Fitting a helical minibinder to a soybean OB domain

How does a small protein grip a surface where oily side chains lie right beside charged ones? Covering the oily groups pays, but burying a charge or a backbone polar group costs energy unless it finds a new partner. That is the problem at this site on an OB domain-containing protein from Glycine subgenus Soja, and we approach it with a 76-residue minibinder. All the structures and binding effects here are model predictions, and none is an experimental finding.

Here is the target: MILLKDIVPAAQNNIDTKFIILDKGKTTVEGQNKICLALVADATAAIHFQFWGDECDAFDSGDIICLTNGIFSYQHGNLILRAGKRGKLVKVGGFTMAFVETPNMSEIHWIPDPNNSKNYIQQYVISPVSRIFPPPSDI

And here is the starting binder: GLTLEERNLLRLIQRMEQGFERVERRVAAGAAAAAGSSSAAVKRRAERNRKELERYEERMRLAREEFARLRRESAQ

The predicted pose of the binder on its target:
């Protein structure tokens, strides 16, 4: 199991992790299948997650999910976590998981390490919180 | 005061309330469109929105019950 803060662009792309769903966007159609973007988090970071097909209807805000054999995609400098063809999502609880919304790993811009092109380094933070799922006003 | 778990759950409830308000606006707009339309697609979209609102209501109820449970445990 890895922490969400440790999901960075890397050669290894097989993710076992656990998170709570904080927010879900509208389910839309891409090609012939449903997709739904969500904000998920653990005690170390948040990240955007893309649900696919029947996953879009299976899980709700507050669900605590165990992901095995998940993947990240890296598109236009933004990480997105997904189950993919091999991944499995299992609801293991609800509501009472510790979480933070900063950093959001999907709101960091990564570049290849100039000294080792197989690694990535953080160039800058695009936003301290999700721009897609901005937090409610502070309490 | 509140524990970290309790504060996180209140934050989660806030997010559910925000989501509920977004869907509530969609339900109102969809009901108006469905009333003025014979389109099956428009009516199905309105029904999906209604069901999504019901899901948010249930999620908020469950989250608030869990918060009450945590408060009782803190009092032990």
């Amino acid at each position: 199991m890895i922490l969400l803060k440790d999901i960075v662009p890397a050669a290894q792309n097989n993710i076992d992790t656990k998170f709570i769903i904080l927010d879900k966007g509208k389910t839309t159609v891409e090609g012939q299948n449903k997709i739904c973007l969500a904000l998920v988090a653990d005690a170390t970071a948040a990240i955007h997650f893309q649900f696919w097909g029947d996953e879009c209807d299976a899980f709700d805000s507050g669900d605590i999910i165990c992901l095995t054999n998940g993947i990240f995609s890296y598109q236009h400098g933004n990480l997105i976590l997904r189950a993919g063809k091999r991944g499995k999502l299992v609801k293991v609880g609800g509501f009472t998981m510790a979480f933070v919304e900063t950093p959001n790993m999907s709101e960091i811009h990564w570049i290849p390490d100039p000294n080792n092109s197989k690694n990535y380094i953080q160039q800058y933070v695009i936003s301290p919180v999700s721009r897609i799922f901005p937090p409610p006003s502070d309490i | 005061g509140l524990t970290l778990e309790e504060r996180n759950l209140l934050r989660l409830i806030q997010r559910m309330e925000q989501g509920f308000e977004r869907v509530e606006r969609r339900v109102a707009a969809g009901a108006a469109a469905a009333a003025g339309s014979s389109s099956a697609a428009v009516k199905r979209r309105a029904e999906r929105n209604r069901k999504e609102l019901e899901r948010y209501e249930e999620r908020m109820r469950l989250a608030r019950e869990e918060f009450a449970r945590l408060r009782r445990e803190s009092a032990q």

The site is built mostly from strands and loops. The binder's first helix lies across the target's Leu22, Phe95, Phe99 and Pro136, with arginines reaching to the acids Asp23 and Glu101. Its second helix meets Phe95 and the nearby Asp60 and Asp63. Every mutation is in the binder, and each mutant is built on and compared with the current lead, the best design so far.

Carrying glycine in place of Gln14, glutamate in place of Arg45 and aspartate in place of Asn49, the binder is predicted to bind better than the starting design. Position 14 gives up most of its contact with the target's Pro136, and Asp49 finds no steady partner. Glu45, however, forms a salt bridge with the target's Lys26, where arginine had no lasting contact. That charge match is a plausible cause, though the mutations arrive together. All three carry forward into the current lead.

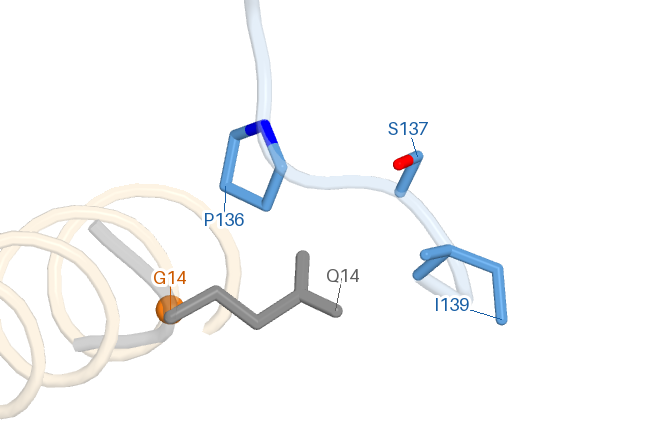
Glycine in place of Gln14 near the target's Pro136, with the old side chain gray, the new one orange and target residues blue. These views use one predicted model apiece and draw its polar contacts as dashes; the text follows the consensus of the predictions, so the two can differ.

Next comes leucine in place of Arg11, proline in place of Arg55 and valine in place of Leu62. The predicted verdict is a poorer binder. Leu11 still touches the target's Phe99 but cannot hydrogen bond to its backbone, and Val62 stays on Phe95. Pro55 loses arginine's bonds to the target's Asp57 and Asp60, and proline may also distort the helix. The current lead stands.

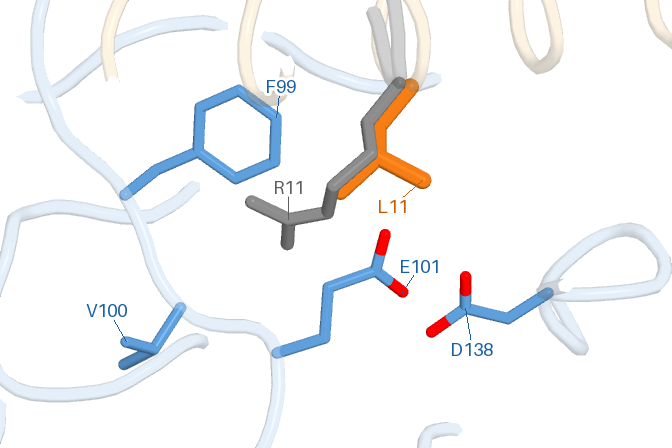
Leucine in place of Arg11, beside the target's Phe99 and Glu101.

With glutamine in place of Leu12, lysine in place of Arg22 and tyrosine in place of Glu66, the effect on binding is predicted to be harmful. Leu12 sits among the target's Leu22, Gly62, Phe95 and Phe99. Glutamine hydrogen bonds to the Phe95 backbone but leaves Leu22 and Gly62, probably a poor trade in so oily a spot. The binder's Lys22 also loses arginine's bonds to the target's Asp23 and Lys24, while Tyr66 keeps the old neighbors.

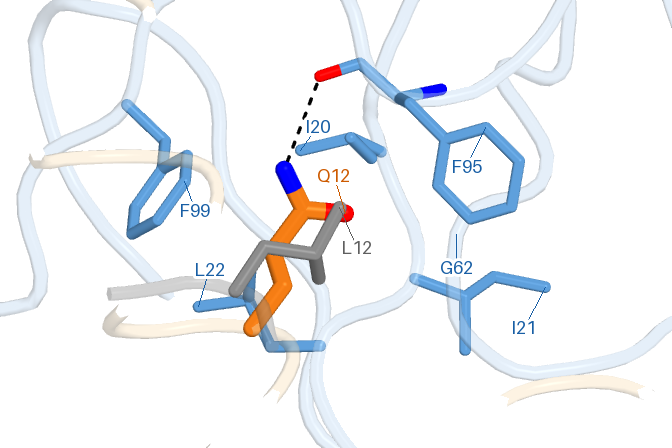
Glutamine in place of Leu12, among the target's Leu22, Gly62, Phe95 and Phe99.

For the binder with histidine in place of Leu12, leucine in place of Glu45 and tyrosine in place of Leu62, predicted association is strongly disfavored. His12 hydrogen bonds to the target's Ile21, Ser61 and Gly62 but lets go of Phe95, which Tyr62 still touches. Leu45 cannot pair with the target's Lys26. New hydrogen bonds apparently do not repay the lost hydrophobic contact and salt bridge.

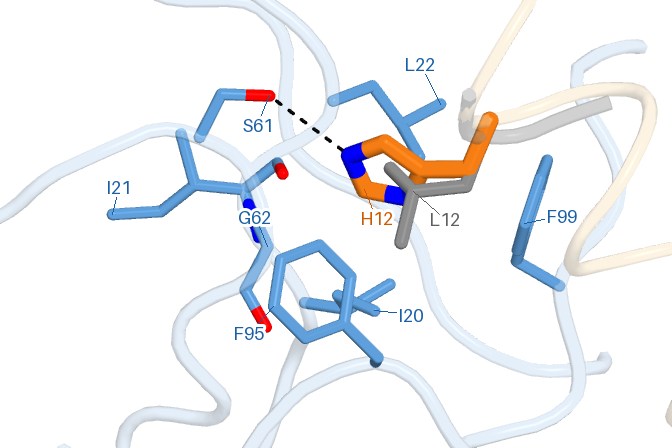
Histidine in place of Leu12, near the target's Ile21, Ser61, Gly62 and Phe95.

Valine in place of Phe20, tyrosine in place of Arg26 and threonine in place of Arg59 leave the binder about as sticky in the model. Position 20 makes no steady contact either way. Threonine is too short to keep arginine's bonds to the target's Ser61 and Asp63. But Tyr26 removes a positive charge beside the target's Lys26, which now also pairs with the binder's Asp49, so gains may offset losses. We keep the current lead.

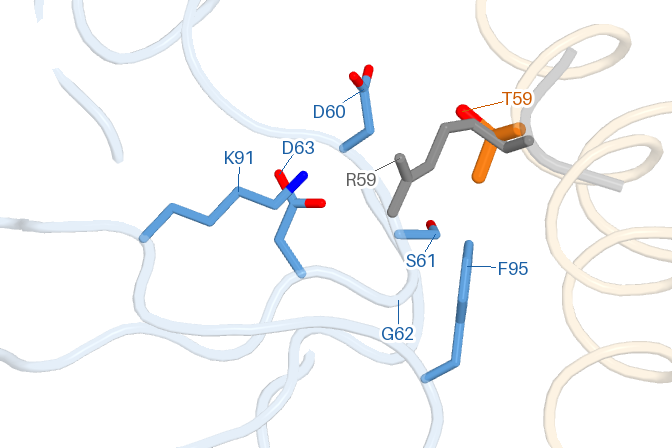
Threonine in place of Arg59, facing the target's Asp60, Ser61, Asp63 and Phe95.

With tyrosine in place of Leu12, glutamate in place of Arg26 and histidine in place of Arg59, predicted binding deteriorates sharply. Glu26 gains a salt bridge to the target's Lys26, but His59 loses the one to Asp63. Tyr12 hydrogen bonds to the target's Ser61 and Gly62 backbone while leaving Leu22 and Phe99, suggesting that a polar ring fits poorly here.

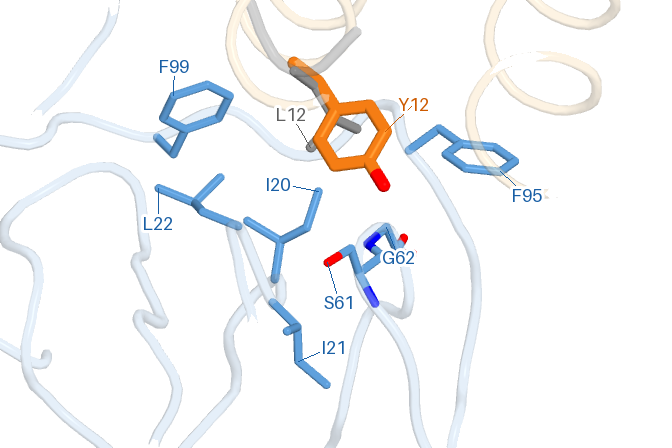
Tyrosine in place of Leu12, near the target's Leu22, Ser61, Gly62 and Phe99.

Carrying asparagine in place of Glu5, glutamine in place of Leu9 and alanine in place of Leu70, the binder is predicted to be essentially unchanged in binding. Contacts from positions 5 and 9 to the target's Thr96 and Phe95 fade, and position 70 was only grazing Thr96. This edge of the interface seems forgiving. None of these mutations is kept.

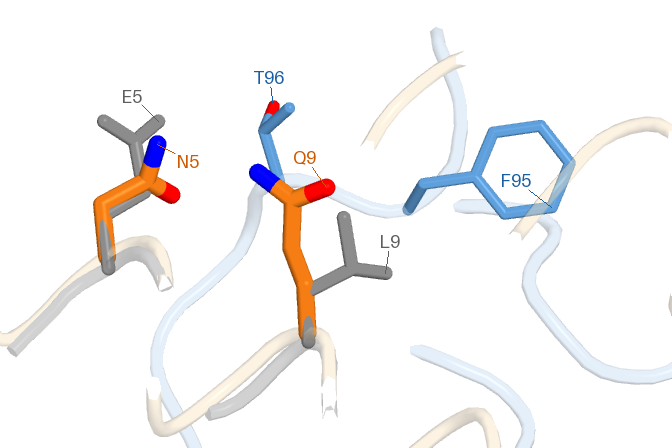
Glutamine in place of Leu9 and asparagine in place of Glu5, beside the target's Phe95 and Thr96.

Now take serine in place of Arg11, asparagine in place of Arg15 and glutamate in place of Leu70. The computed verdict is a much poorer binder, in a different pose. Arg15 had bridged to the target's Asp23 and Glu101 and bonded to the backbone of Phe133 and Pro134; asparagine just rests against Phe99. Ser11 and Glu70 have no steady partners. Shortening both arginines probably removes what holds the first helix in position.

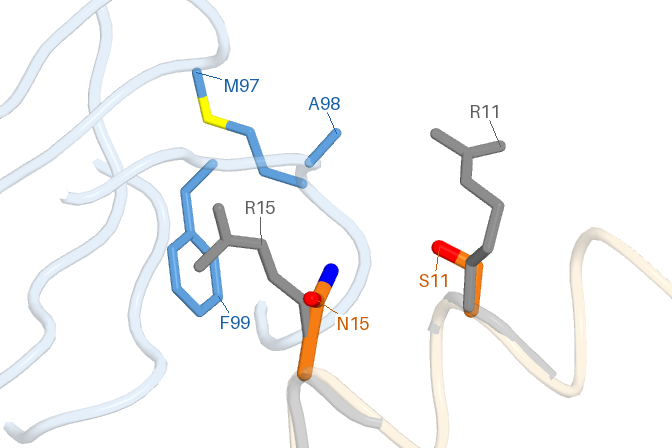
Asparagine in place of Arg15 and serine in place of Arg11 near the target's Met97, Ala98 and Phe99, with the old binder laid onto the new pose.

Glutamine in place of Glu45, methionine in place of Leu62 and arginine in place of Ala63 are together predicted to be very harmful. Gln45 drops the salt bridge to the target's Lys26. Arg63 reaches the target's Ser61 backbone and stays against Phe95, but the binder's Met62 and Met16 both lose that ring. A long side chain replacing alanine may crowd its neighbors away.

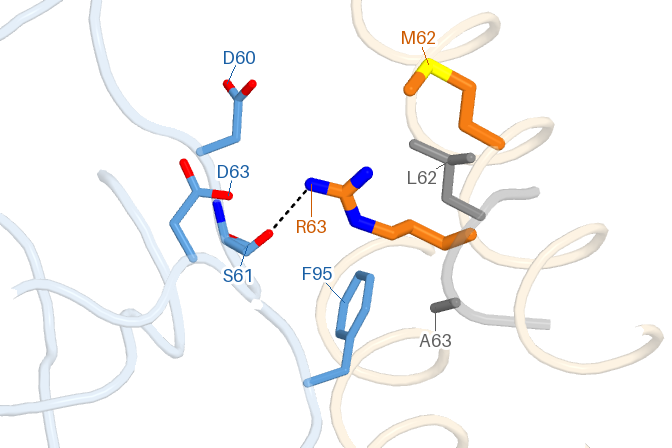
Arginine in place of Ala63 and methionine in place of Leu62, near the target's Ser61 and Phe95.

With isoleucine in place of Leu12, glutamine in place of Tyr56 and phenylalanine in place of Arg59, modelled association falls far below the current lead's. Isoleucine is as oily as leucine but branches nearer the backbone, and it misses the target's Leu22 and Gly62, so shape seems to matter too. Phe59 touches the target's Asp60 without any of arginine's polar bonds, and Gln56 gives up what was only a faint contact.

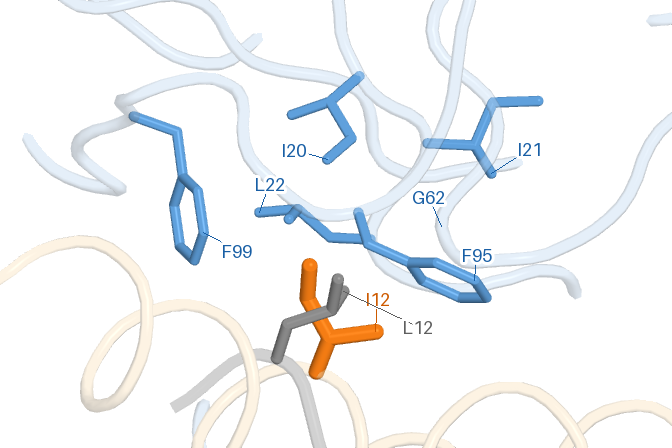
Isoleucine in place of Leu12, among the target's Leu22, Gly62, Phe95 and Phe99.

Tyrosine in place of Glu5, histidine in place of Arg55 and leucine in place of Ala63 make the binder less sticky in the model. Tyr5 only brushes the target's Thr96. His55 trades a salt bridge with the target's Asp60 for a hydrogen bond and loses Asp57. Leu63 touches Phe95, but the binder's Met16 and Glu66 no longer do, which again suggests crowding.

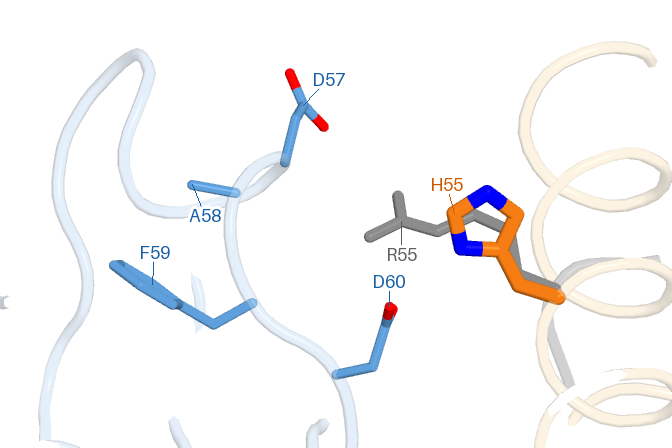
Histidine in place of Arg55, beside the target's Asp57 and Asp60.

With tyrosine in place of Arg15, valine in place of Phe20 and serine in place of Gly30, predicted binding improves. Tyr15 gives up arginine's salt bridges and backbone bonds, but its ring lies against the target's Leu22, Leu39, Pro135 and Pro136, and it hydrogen bonds to Glu101. The binder's Tyr56 also gains hydrogen bonds to Asp23 and Lys24. Since positions 20 and 30 have no steady target contact, tyrosine is the likeliest contributor, although it is never tested alone. This mutant, with all three mutations, becomes the current lead.

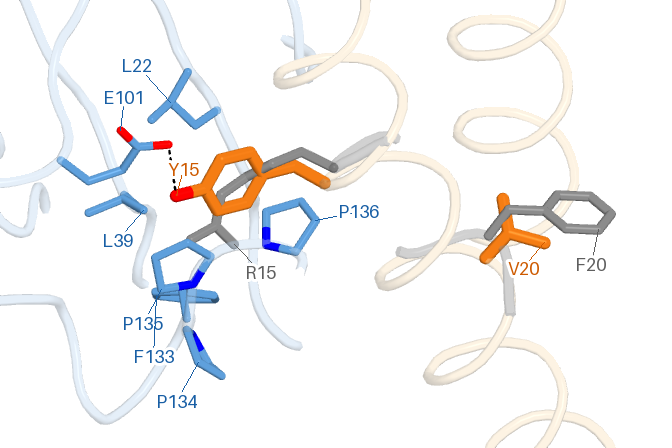
Tyrosine in place of Arg15 and valine in place of Phe20, with the target's Leu22, Leu39, Glu101, Pro135 and Pro136.

Carrying tyrosine in place of Arg26, leucine in place of Glu54 and threonine in place of Arg59, the binder is predicted to match the current lead. Position 54 has no steady contact, and Thr59 touches only the target's Ser61. Once more Tyr26 removes the like charge beside the target's Lys26, and the binder's Asp49 pairs with that lysine, perhaps compensating. The current lead stays.

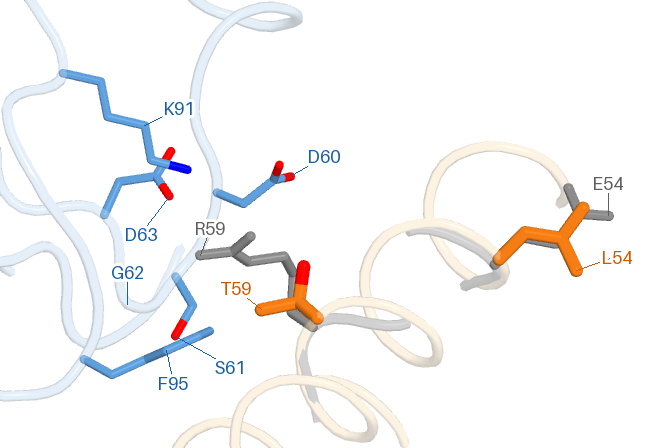
Threonine in place of Arg59 and leucine in place of Glu54, with the target's Asp60, Ser61 and Asp63.

Consider phenylalanine in place of Arg11, tryptophan in place of Leu12 and lysine in place of Arg48. The predicted verdict is weaker binding. Phe11 keeps contact with the target's Phe99 but loses the backbone bond there and a salt bridge to Glu101. Position 48 has no steady partner. Trp12 touches more of the target than leucine does, yet the binder's Tyr15 loses Leu39, Pro135 and its hydrogen bond to Glu101. The bulky ring may be displacing its neighbor.

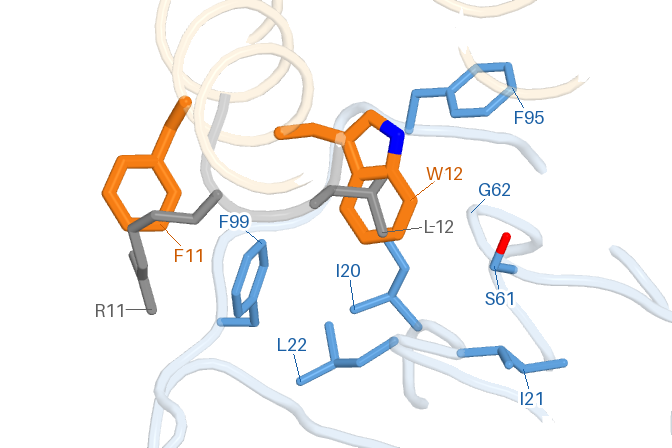
Tryptophan in place of Leu12 and phenylalanine in place of Arg11, near the target's Ile20, Leu22, Phe95 and Phe99.

Isoleucine in place of Leu10, tyrosine in place of Arg11 and tyrosine in place of Arg59 are predicted to harm binding. Ile10 and Tyr11 pick up the target's Ile139, and Tyr59 hydrogen bonds to its Asp63 and Lys91. However, both arginines' salt bridges disappear, and the binder's Leu12 slips off Phe99. The added contacts apparently cannot cover those losses.

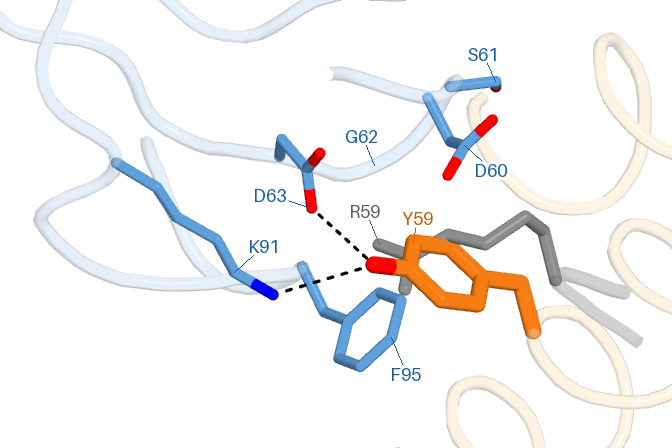
Tyrosine in place of Arg59, near the target's Asp60, Asp63, Lys91 and Phe95.

For the binder with tyrosine in place of Glu52, phenylalanine in place of Leu62 and glutamine in place of Glu66, association is predicted to be less favorable. Tyr52 merely grazes the target. Phe62 stays on the target's Phe95, but Gln66 leaves both Phe95 and Thr96, and the binder's Leu12 loses Phe99. A larger residue at 62 may shift how the helices sit.

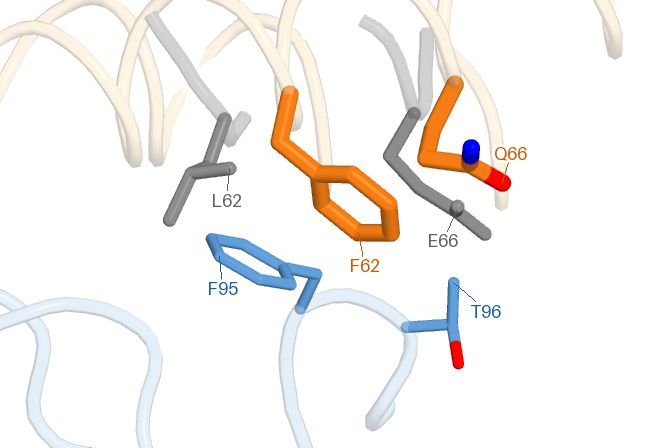
Phenylalanine in place of Leu62 and glutamine in place of Glu66, beside the target's Phe95 and Thr96.

Leucine in place of Arg11, asparagine in place of Gly19 and isoleucine in place of Leu62 leave modelled stickiness about the same. Leu11 trades arginine's polar bonds for contact with the target's Phe99, Glu101 and Pro136. Ile62 stays on Phe95, and Asn19 hardly reaches the target. Arginine at 11 thus seems replaceable in this setting, but the current lead is retained.

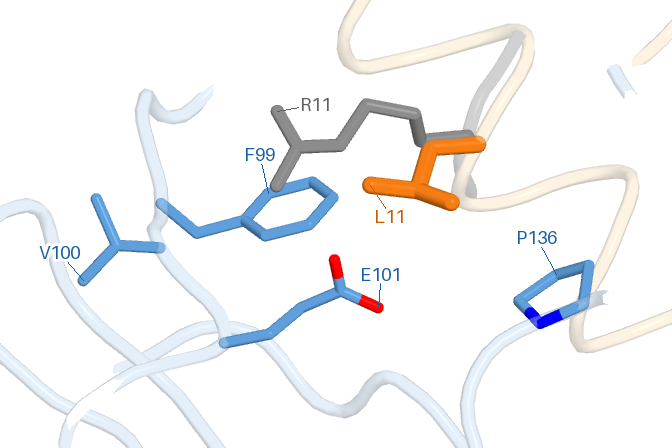
Leucine in place of Arg11, near the target's Phe99, Glu101 and Pro136.

With tyrosine in place of Leu9, methionine in place of Glu52 and asparagine in place of Ala63, binding is expected to deteriorate greatly. Met52 finds no steady partner. Tyr9 and Asn63 both touch the target's Phe95, while the binder's Leu62 and Glu66 lose it. Crowding is again plausible, though the contacts do not fully explain so large a drop.

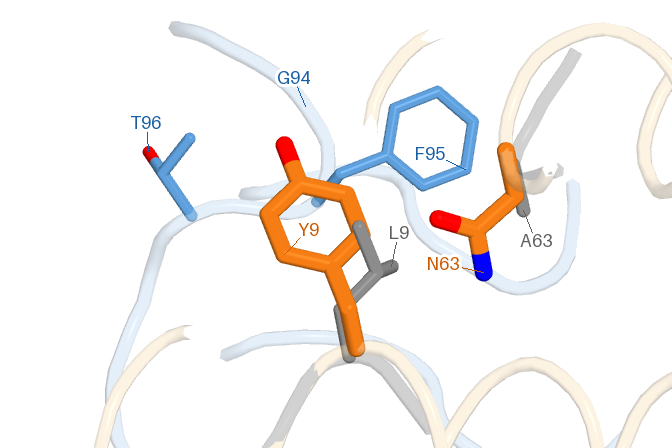
Tyrosine in place of Leu9 and asparagine in place of Ala63, around the target's Phe95.

Carrying valine in place of Asn8, asparagine in place of Tyr15 and asparagine in place of Met16, the binder is predicted to bind far more weakly. Val8 gains contact with the target's Phe99. Asn15 bonds to the target's Leu22 backbone but abandons Leu39, Glu101 and Pro135, and Asn16 bonds to Ser61 but leaves Phe95. Small polar side chains probably leave too much oily surface uncovered.

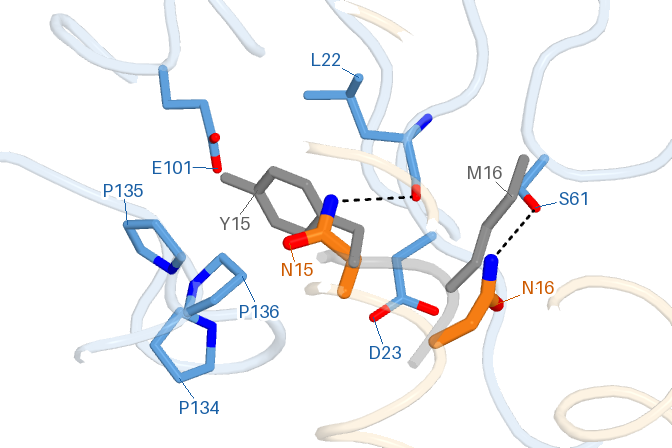
Asparagine in place of both Tyr15 and Met16, near the target's Leu22, Ser61, Glu101 and Pro135.

The best design overall is therefore the lead carrying Gly14, Tyr15, Val20, Ser30, Glu45 and Asp49. It is predicted to bind better than the start, and its interface is modelled with confidence.

Its sequence is: GLTLEERNLLRLIGYMEQGVERVERRVAASAAAAAGSSSAAVKREAERDRKELERYEERMRLAREEFARLRRESAQ

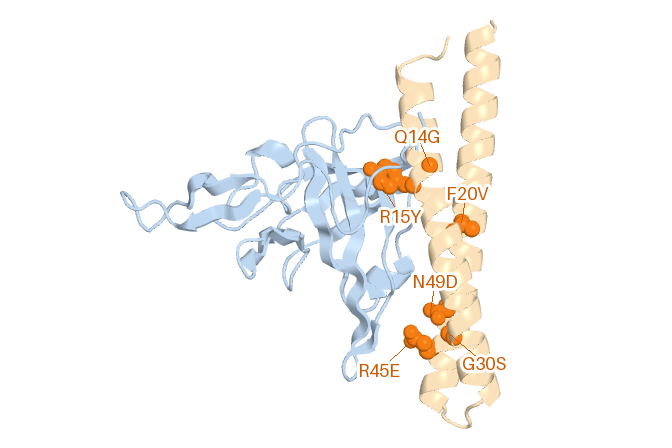
The whole final complex, with the target pale blue, the binder pale orange and side chains that differ from the start as orange spheres.

So what does this target want? With the caution that mutations always came in groups, the predictions favor a snug hydrophobic center. Binder position 12 does best as leucine, among the target's Leu22, Phe95 and Phe99; every replacement, whether polar, bulkier or differently branched, belongs to a mutant predicted to bind worse. Position 15 favors tyrosine, which covers leucines and prolines while hydrogen bonding to the target's Glu101. Around the target's Phe95, the predictions favor methionine at binder position 16, leucine or isoleucine at 62, and a small alanine at 63.

At the rim, they favor complementary charge: the binder's Glu45 facing the target's Lys26, its Arg22 facing Asp23, and its Arg55 facing Asp60. Arginines 11 and 59 are more negotiable, since leucine and threonine, respectively, are tolerated in some combinations. What the predictions disfavor is proline within the second helix, short polar residues at 15, and extra bulk or extra hydrogen bonds that come at the expense of the hydrophobic fit.